# Mutating a nanobody against a clostridial DUF3791 protein

The nanobody in this example covered a largely helical surface of a DUF3791 domain-containing protein from Clostridia, where aromatic and aliphatic side chains lay among polar ones. All structures were predicted, and every verdict on binding was computed from their interfaces rather than measured.

Target sequence: MINEKEMDFVVYCVENLANYINEDSVKVFDLLDENELIEGYILKFYDILHTQGKVWIVEDLVEQLEKSGCDEYVSK

Starting nanobody: QVQLVETGGGLVQAGGSLRLSCATSGFTLSKGINGWYRQAPGKERELVASINTDGGTYYADSVKGRFTISRDNAKNTISLEMNSLKPDDTAVYYCNIFDLKSYAQWNWGQGTQVTVSS

In silico complex, binder last:
């Protein structure tokens, strides 16, 4: 079960990544979810990831998407 | 393949200092988040300090200003300098490596016992 702090962190990641790549937040959520990065990364490793700064976490998520072959969607 | 060995624990009086060391092999430390966790009897494991790929650090509120994490990539070591120790710092301390590429964590060596007497 996802608690309020974990959900807030997911929203934080999605909104900041969306701003960084200039894309719609719903599309960014779907992109992350399709690559198993919502439950399989952000939530699974919440304890260590939520302690990171905004720039670091956004750049990390871009890299995770690039590893998944999503380069064309995350270009600035 | 990845190995972690914690050393440097011991018995110390309140207000004292200890330096913990984590000897690692099988992983390039700068490619992950490296950290120290602790677990006191009957309590859940907690993240005490971490250092990320860029050298950015995190400290739990209970240790800010007293503990310093550092990393020596050439020697493959992660260190925790602990000052102004309190009885509440008594725990087994474990180092941790989180690999951002494989999503693996290596964090269950033997640990090193830190005991702070009043």
């Amino acid at each position: 079960m996802i608690n309020e702090k974990e959900m807030d962190f997911v929203v934080y990641c999605v909104e900041n990544l969306a701003n960084y790549i200039n894309e719609d937040s719903v599309k960014v959520f779907d992109l992350l979810d399709e690559n198993e990065l919502i439950e399989g990364y952000i939530l699974k490793f919440y304890d260590i990831l939520h302690t990171q700064g905004k720039v670091w976490i956004v750049e990390d998520l871009v890299e995770q998407l690039e590893k998944s072959g999503c380069d064309e969607y995350v270009s600035k | 393949q990845v190995q972690l060995v914690e050393t440097g624990g011991g018995l110390v009086q309140a207000g004292g200092s200890l330096r913990l060391s984590c000897a690692t092999s099988g992983f390039t430390l700068s490619k992950g988040i490296n950290g120290w966790y602790r677990q006191a009897p009957g309590k859940e494991r907690e993240l005490v300090a971490s250092i990320n790929t860029d050298g950015g650090t995190y400290y739990a509120d209970s240790v800010k200003g007293r503990f310093t994490i550092s990393r020596d990539n050439a020697k493959n070591t992660i260190s925790l300098e602990m000052n102004s120790l309190k009885p509440d710092d008594t725990a087994v301390y474990y180092c941790n490596i989180f690999d951002l590429k494989s999503y693996a964590q290596w964090n269950w060596g033997q640990g090193t016992q830190v005991t702070v007497s009043s």

Residues are numbered sequentially along each chain, not by an antibody convention. All mutations were in the binder, and each mutant was built from and compared with the incumbent, the best design so far.

## Aspartate 54 to glycine, tyrosine 58 to phenylalanine

This CDR2 mutant was predicted to bind more weakly. Binder Asp54 had lain near the like charge of target Glu59, and Tyr58 against target Thr51. Removing the acid might have relieved repulsion, but the mutant could not be placed reliably, leaving the cause unclear.

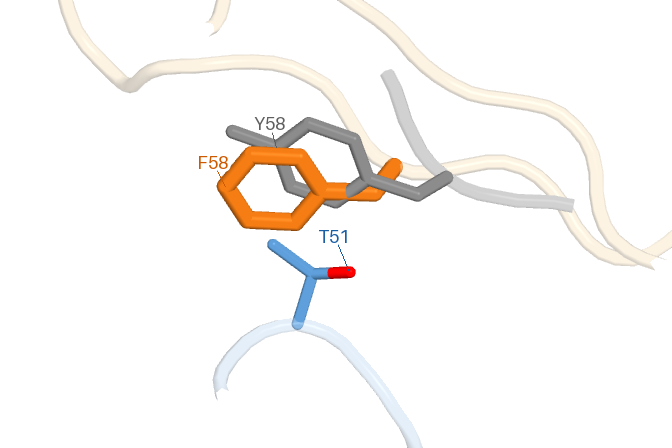
Tyrosine 58 to phenylalanine beside target Thr51, with the old side chain gray, the new one orange and the target blue. The close-ups each come from a single predicted structure, whose polar contacts are dashed; the text counts only contacts that most of the models share.

## Threonine 53 to tyrosine, phenylalanine 98 to methionine, leucine 100 to asparagine, tyrosine 103 to valine

Together these mutations were predicted to be neutral, and the incumbent stayed. Binder position 53 traded a hydrogen bond to target Trp56 for packing. Met98 kept target Phe45 and Ile48 and added Leu49, while Asn100 left Trp56 to meet Tyr41 and hydrogen-bond to Asp60. Val103 lost the tyrosine's contacts with target Tyr41, Phe45 and Gln64. Gains and losses apparently cancelled.

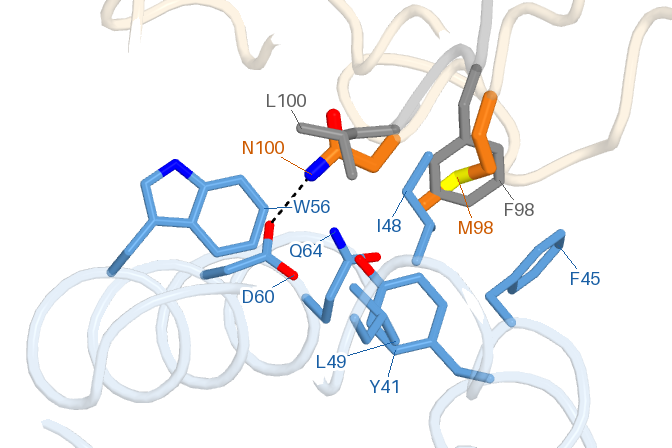
Leucine 100 to asparagine and phenylalanine 98 to methionine, with target Tyr41, Phe45, Ile48, Leu49, Trp56 and Asp60.

## Asparagine 52 to glycine

This mutation was predicted to destabilize the complex, and no dependable pose emerged. Binder Asn52 had hydrogen-bonded to target Gln52 and rested against Trp56. Glycine has no side chain for either role, which probably explained the loss.

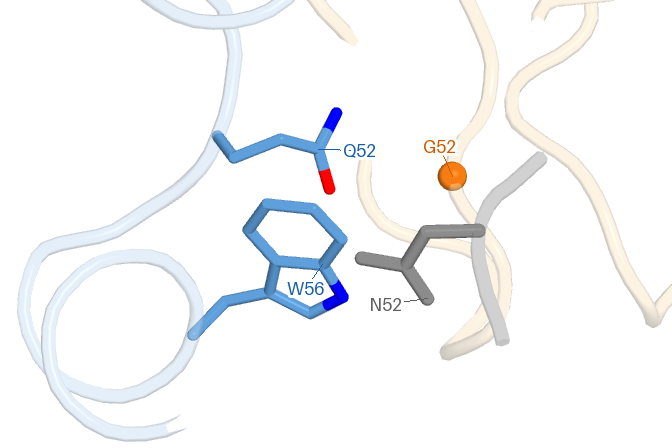
Asparagine 52 to glycine, with target Gln52 and Trp56.

## Isoleucine 33 to tryptophan, threonine 53 to valine, tyrosine 58 to serine, leucine 100 to arginine

The modelled interface deteriorated sharply, and the binder's position became uncertain. In CDR1, Ile33 had nestled against target Ile48, Gln52 and Trp56, where tryptophan may have been too large. Val53 could not keep threonine's hydrogen bond to Trp56, Ser58 offered Thr51 little surface, and Arg100 put charge where leucine had met Trp56.

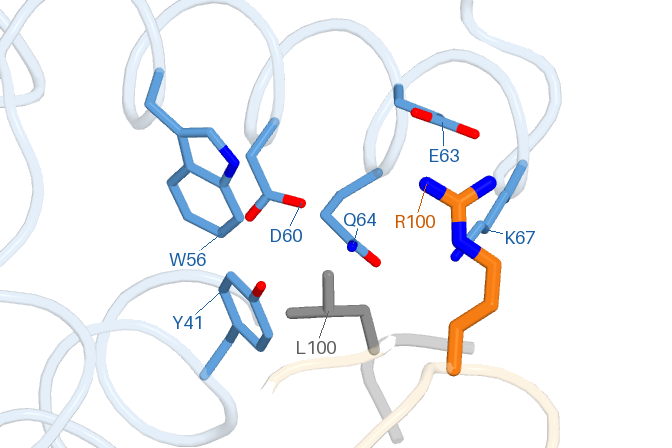
Leucine 100 to arginine, overlaid on the incumbent's pose, with target Trp56, Asp60, Glu63 and Gln64.

## Asparagine 52 to arginine, tyrosine 58 to methionine

By the model, this mutant was much less likely to bind, and it had no trustworthy pose. Long, flexible side chains replaced the compact amide that bonded to target Gln52 and the ring that covered Thr51. Either could have disturbed the fit of CDR2.

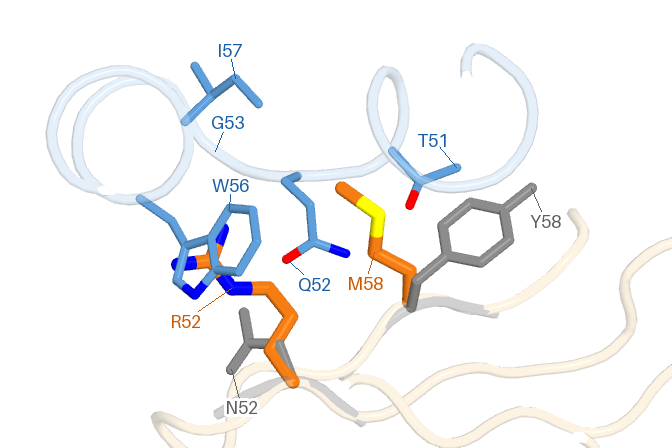
Asparagine 52 to arginine and tyrosine 58 to methionine, overlaid on the incumbent's pose, with target Thr51, Gln52 and Trp56.

## Tyrosine 58 to histidine, asparagine 96 to aspartate, phenylalanine 98 to tryptophan, tyrosine 103 to alanine

The combination was predicted to be deleterious. It shrank the ring beside target Thr51, put an acid near Ile48, enlarged the ring against Phe45 and Ile48, and removed the one reaching Tyr41, Phe45 and Gln64. The mutant did not dock convincingly, and the effects could not be separated.

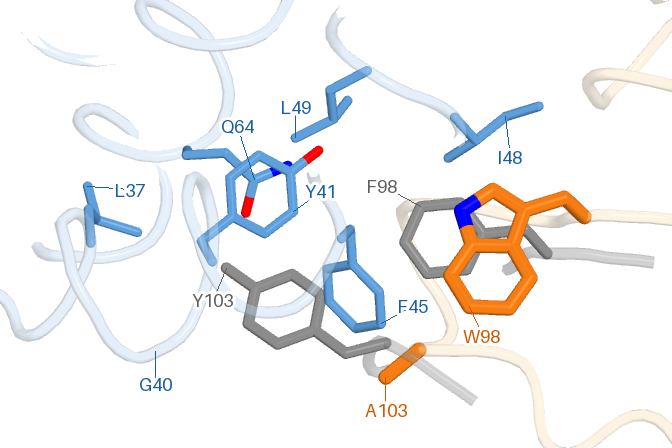
Tyrosine 103 to alanine and phenylalanine 98 to tryptophan, with target Tyr41, Phe45, Ile48 and Gln64.

## Leucine 100 to phenylalanine, serine 102 to glycine

This CDR3 mutant was predicted to bind more tightly and became the incumbent. Like leucine, binder Phe100 lay against target Trp56 and made backbone hydrogen bonds to Gln64 and Lys67. Gly102 added a backbone bond to Lys67, where serine had made no lasting contact.

Nearby, binder Lys101 gained a salt bridge to target Glu63, Phe98 reached Leu49, and Ala104 replaced Tyr103 against Tyr41, although Asn52 lost Trp56. An aromatic partner for Trp56 and a more pliable loop may both have helped.

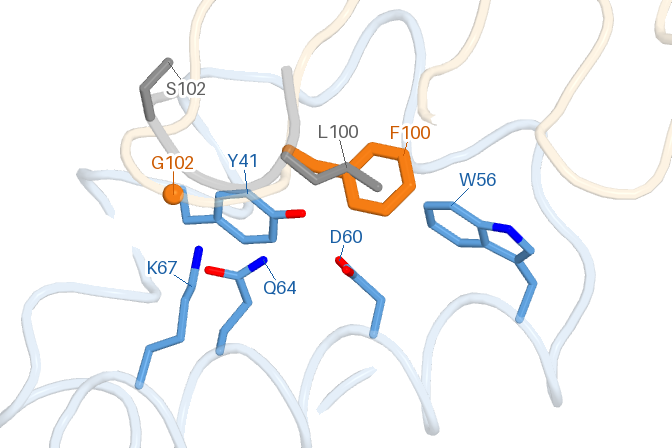
Leucine 100 to phenylalanine and serine 102 to glycine, with target Trp56, Gln64 and Lys67.

## Serine 50 to glycine, tyrosine 58 to leucine

These mutations were predicted to destabilize the complex greatly, and no firm pose remained. Binder Ser50 had only grazed target Ile48 and Thr51. Leucine kept position 58 hydrophobic but lacked the flat ring that had met Thr51.

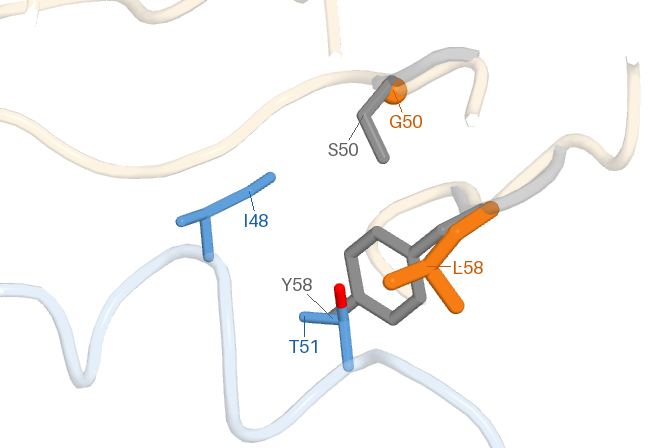
Tyrosine 58 to leucine and serine 50 to glycine, overlaid on the incumbent's pose, with target Ile48 and Thr51.

## Lysine 101 to arginine, tyrosine 103 to glycine, alanine 104 to glycine, tryptophan 106 to glutamate

The modelled interface improved, and all four mutations were carried forward. Binder Tyr103 had by now only brushed target Lys44, whereas Gly103 hydrogen-bonded through its backbone to Gln64. Phe100 also gained contact with target Asp60.

Yet Arg101 lacked the salt bridge to target Glu63, Gly104 scarcely reached Tyr41 and Phe45, and Glu106 kept Phe45 but lost Ile48. Backbone bonds from binder Phe100 and Gly102 to Lys67 also vanished. The contacts did not explain the gain, though a glycine-rich loop may have settled with less strain.

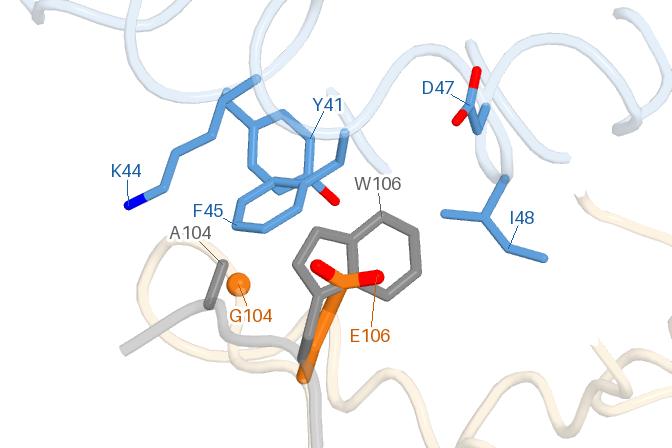
Tryptophan 106 to glutamate and alanine 104 to glycine, with target Tyr41, Phe45 and Ile48.

## Serine 50 to arginine, glycine 103 to phenylalanine

Much weaker binding was predicted, with no reliable placement. Binder Ser50 had sat at the edge of target Ile48, Thr51 and Gln52, and Gly103 had bonded to Gln64. Bulk at either position may have crowded the interface.

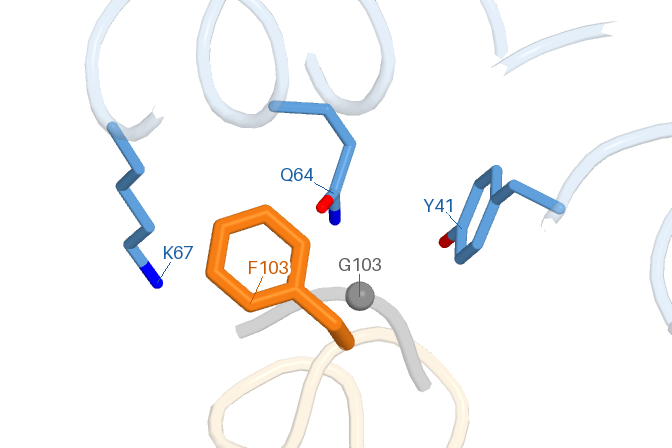
Glycine 103 to phenylalanine, overlaid on the incumbent's pose, with target Tyr41, Gln64 and Lys67.

## Isoleucine 33 to valine

The mutation was predicted to be deleterious. Binder Val33 still met target Ile48 and Trp56 but no longer Gln52. Isoleucine's additional carbon apparently helped fill this site.

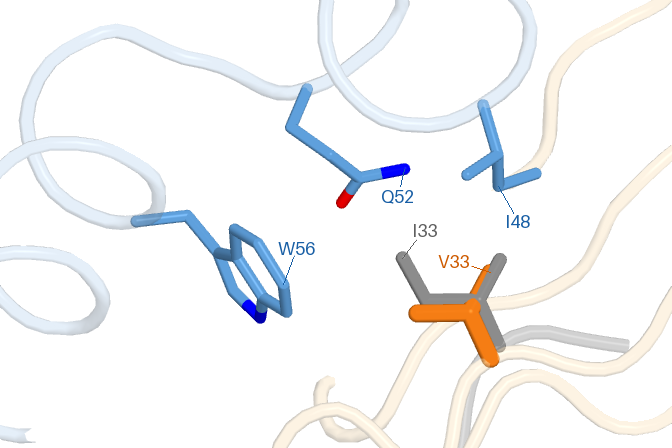
Isoleucine 33 to valine, with target Ile48, Gln52 and Trp56.

## Glycine 102 to proline

The model rated this mutant less likely to bind. Both residues made only glancing contact with target Gln64 and Lys67, so contacts offered no explanation. Proline restricts the backbone and may have disfavored the bound shape of CDR3.

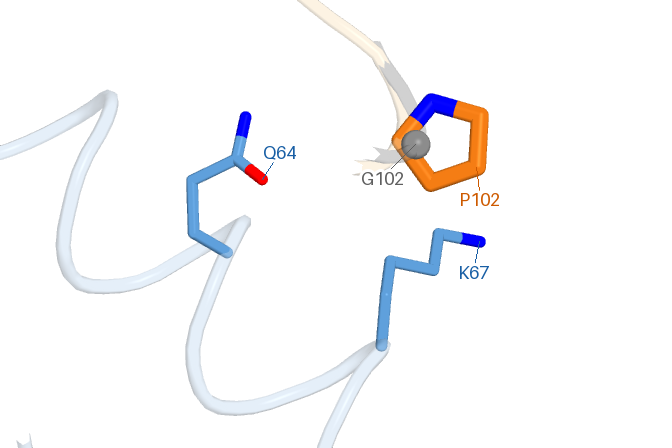
Glycine 102 to proline, with target Gln64 and Lys67.

## Threonine 53 to serine, tyrosine 58 to arginine

The modelled interface deteriorated severely. Yet binder Ser53 kept the hydrogen bond to target Trp56, and Arg58 both lay against Thr51 and bonded to its backbone. In CDR3, a backbone bond from Arg101 to target Lys67 replaced that from Gly103 to Gln64. These contacts did not account for the loss, but a flexible, charged chain may have been a poor substitute for the ring.

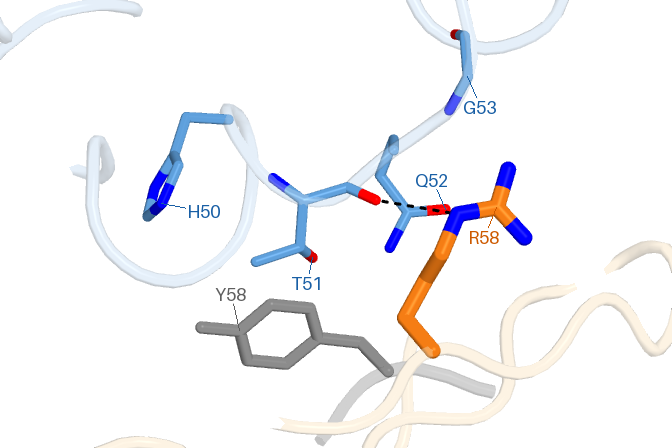
Tyrosine 58 to arginine, with target His50, Thr51 and Gln52.

## Isoleucine 33 to arginine, asparagine 52 to serine, arginine 101 to alanine, glycine 104 to tyrosine

This mutant was predicted to bind far more weakly, and its pose was unresolved. Binder Arg33 brought charge toward target Ile48 and Trp56, while Ser52 may have been too short to reach Gln52. Positions 101 and 104 had touched the target only lightly, though they could have shaped the loop.

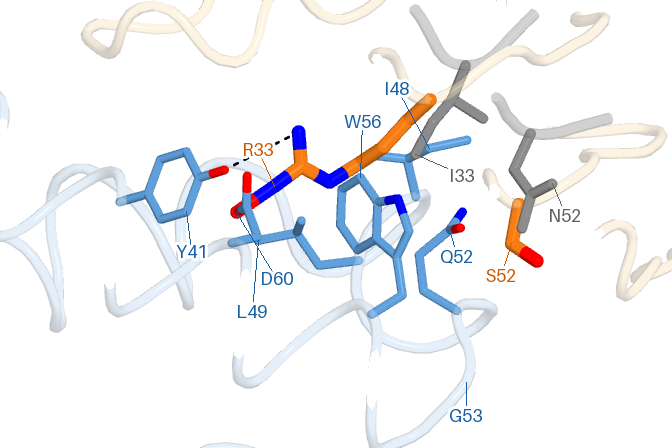
Isoleucine 33 to arginine and asparagine 52 to serine, with target Ile48, Gln52 and Trp56.

## Isoleucine 33 to valine, serine 50 to glutamate, aspartate 54 to proline, phenylalanine 100 to tyrosine

The set was predicted to be strongly deleterious and gave no credible pose. Binder Val33 had already fared worse alone. In addition, Glu50 placed charge near target Ile48, Pro54 constrained CDR2 at a position without steady contacts, and Tyr100 added a hydroxyl near target Trp56 and Asp60.

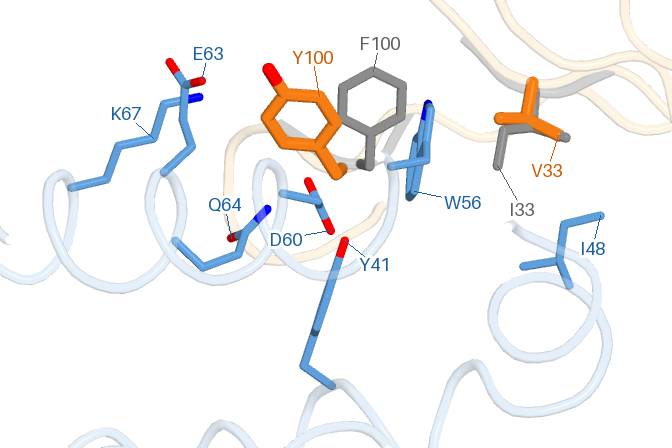
Phenylalanine 100 to tyrosine and isoleucine 33 to valine, overlaid on the incumbent's pose, with target Ile48, Trp56 and Asp60.

## Tyrosine 58 to lysine, phenylalanine 100 to glycine, arginine 101 to tyrosine, glycine 104 to glutamine

A large destabilization was predicted, and the model could not settle on a pose. The binder lost its rings against target Thr51 and Trp56, plausibly a greater cost than altering the slight contacts of positions 101 and 104.

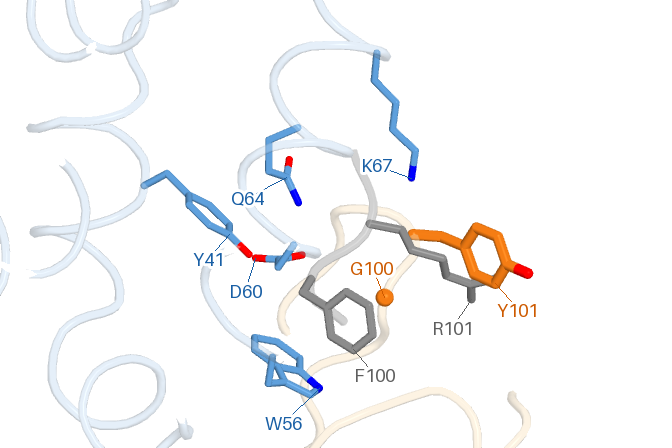
Phenylalanine 100 to glycine and arginine 101 to tyrosine, overlaid on the incumbent's pose, with target Trp56, Asp60 and Lys67.

## Glycine 56 to serine

This mutation was predicted to be beneficial and was kept. Neither residue made steady contact with the target, although binder Arg101 gained a backbone bond to target Lys67 as Gly103 lost its bond to Gln64. Any benefit was probably indirect, perhaps from a steadier CDR2.

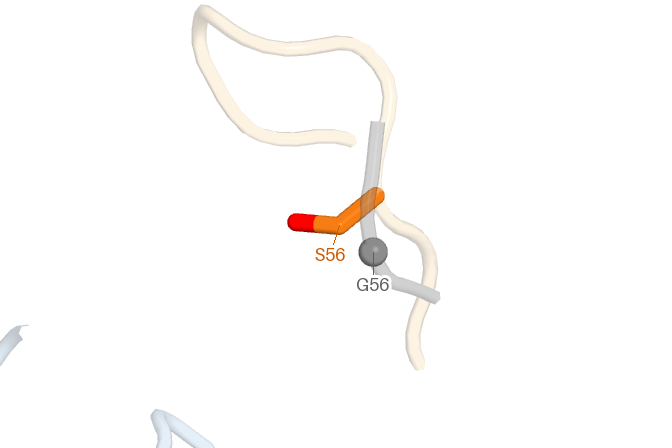
Glycine 56 to serine, with no target residue close enough to be drawn.

## Tyrosine 58 to glutamine

The mutant was predicted to bind much more weakly. Binder Gln58 only skimmed target Thr51, and a new contact there from framework Leu47 did not compensate. Made alone, this mutation gave the clearest evidence that the tyrosine mattered.

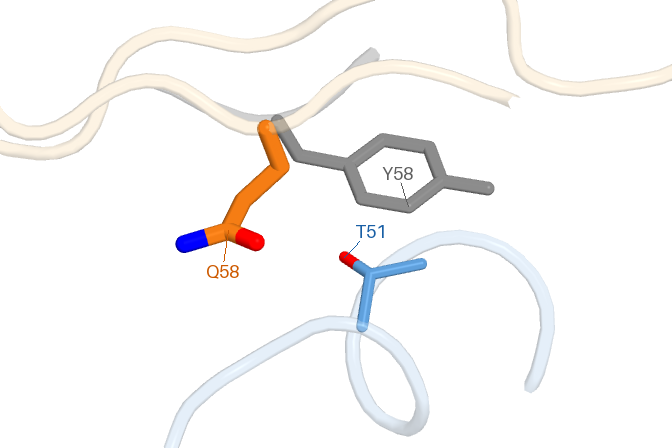
Tyrosine 58 to glutamine, with target Thr51.

## What the predictions favored

The best design carried Ser56, Phe100, Arg101, Gly102, Gly103, Gly104 and Glu106. It had a confidently modelled interface and was predicted to bind far more tightly than the starting nanobody.

Final nanobody: QVQLVETGGGLVQAGGSLRLSCATSGFTLSKGINGWYRQAPGKERELVASINTDGSTYYADSVKGRFTISRDNAKNTISLEMNSLKPDDTAVYYCNIFDFRGGGQENWGQGTQVTVSS

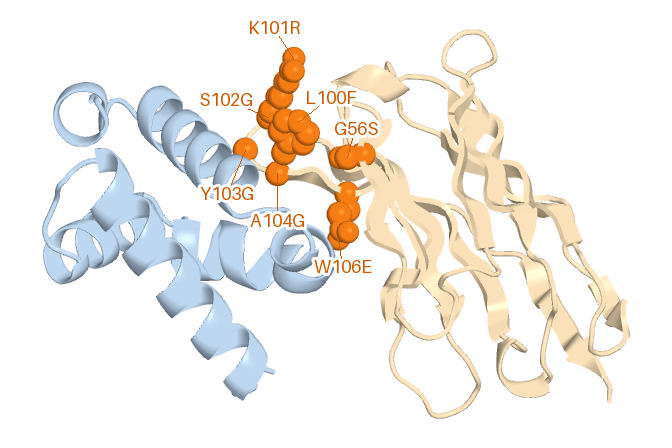
The final complex, with the target pale blue, the binder pale orange and the mutated side chains as orange spheres.

The predictions favored hydrophobic cover for the target's exposed nonpolar residues. Binder Phe98 met Tyr41, Phe45, Ile48 and Leu49, Phe100 met Trp56, and Ile33 spanned Ile48, Gln52 and Trp56, where valine seemed too small. CDR2 did best with the amide of Asn52 bonded to target Gln52, tyrosine at 58 against Thr51, and serine at 56. In CDR3, the favored loop had glycines at 102 to 104, with the backbones of Phe100 and Arg101 bonded to target Gln64 and Lys67.

The predictions argued against shortening Ile33, stripping Asn52 of its side chain, putting proline at 102 and replacing Tyr58, which no mutant did without a loss. Bulk or charge at binder positions 33 and 50 also looked best avoided, although that evidence came only from combined mutations.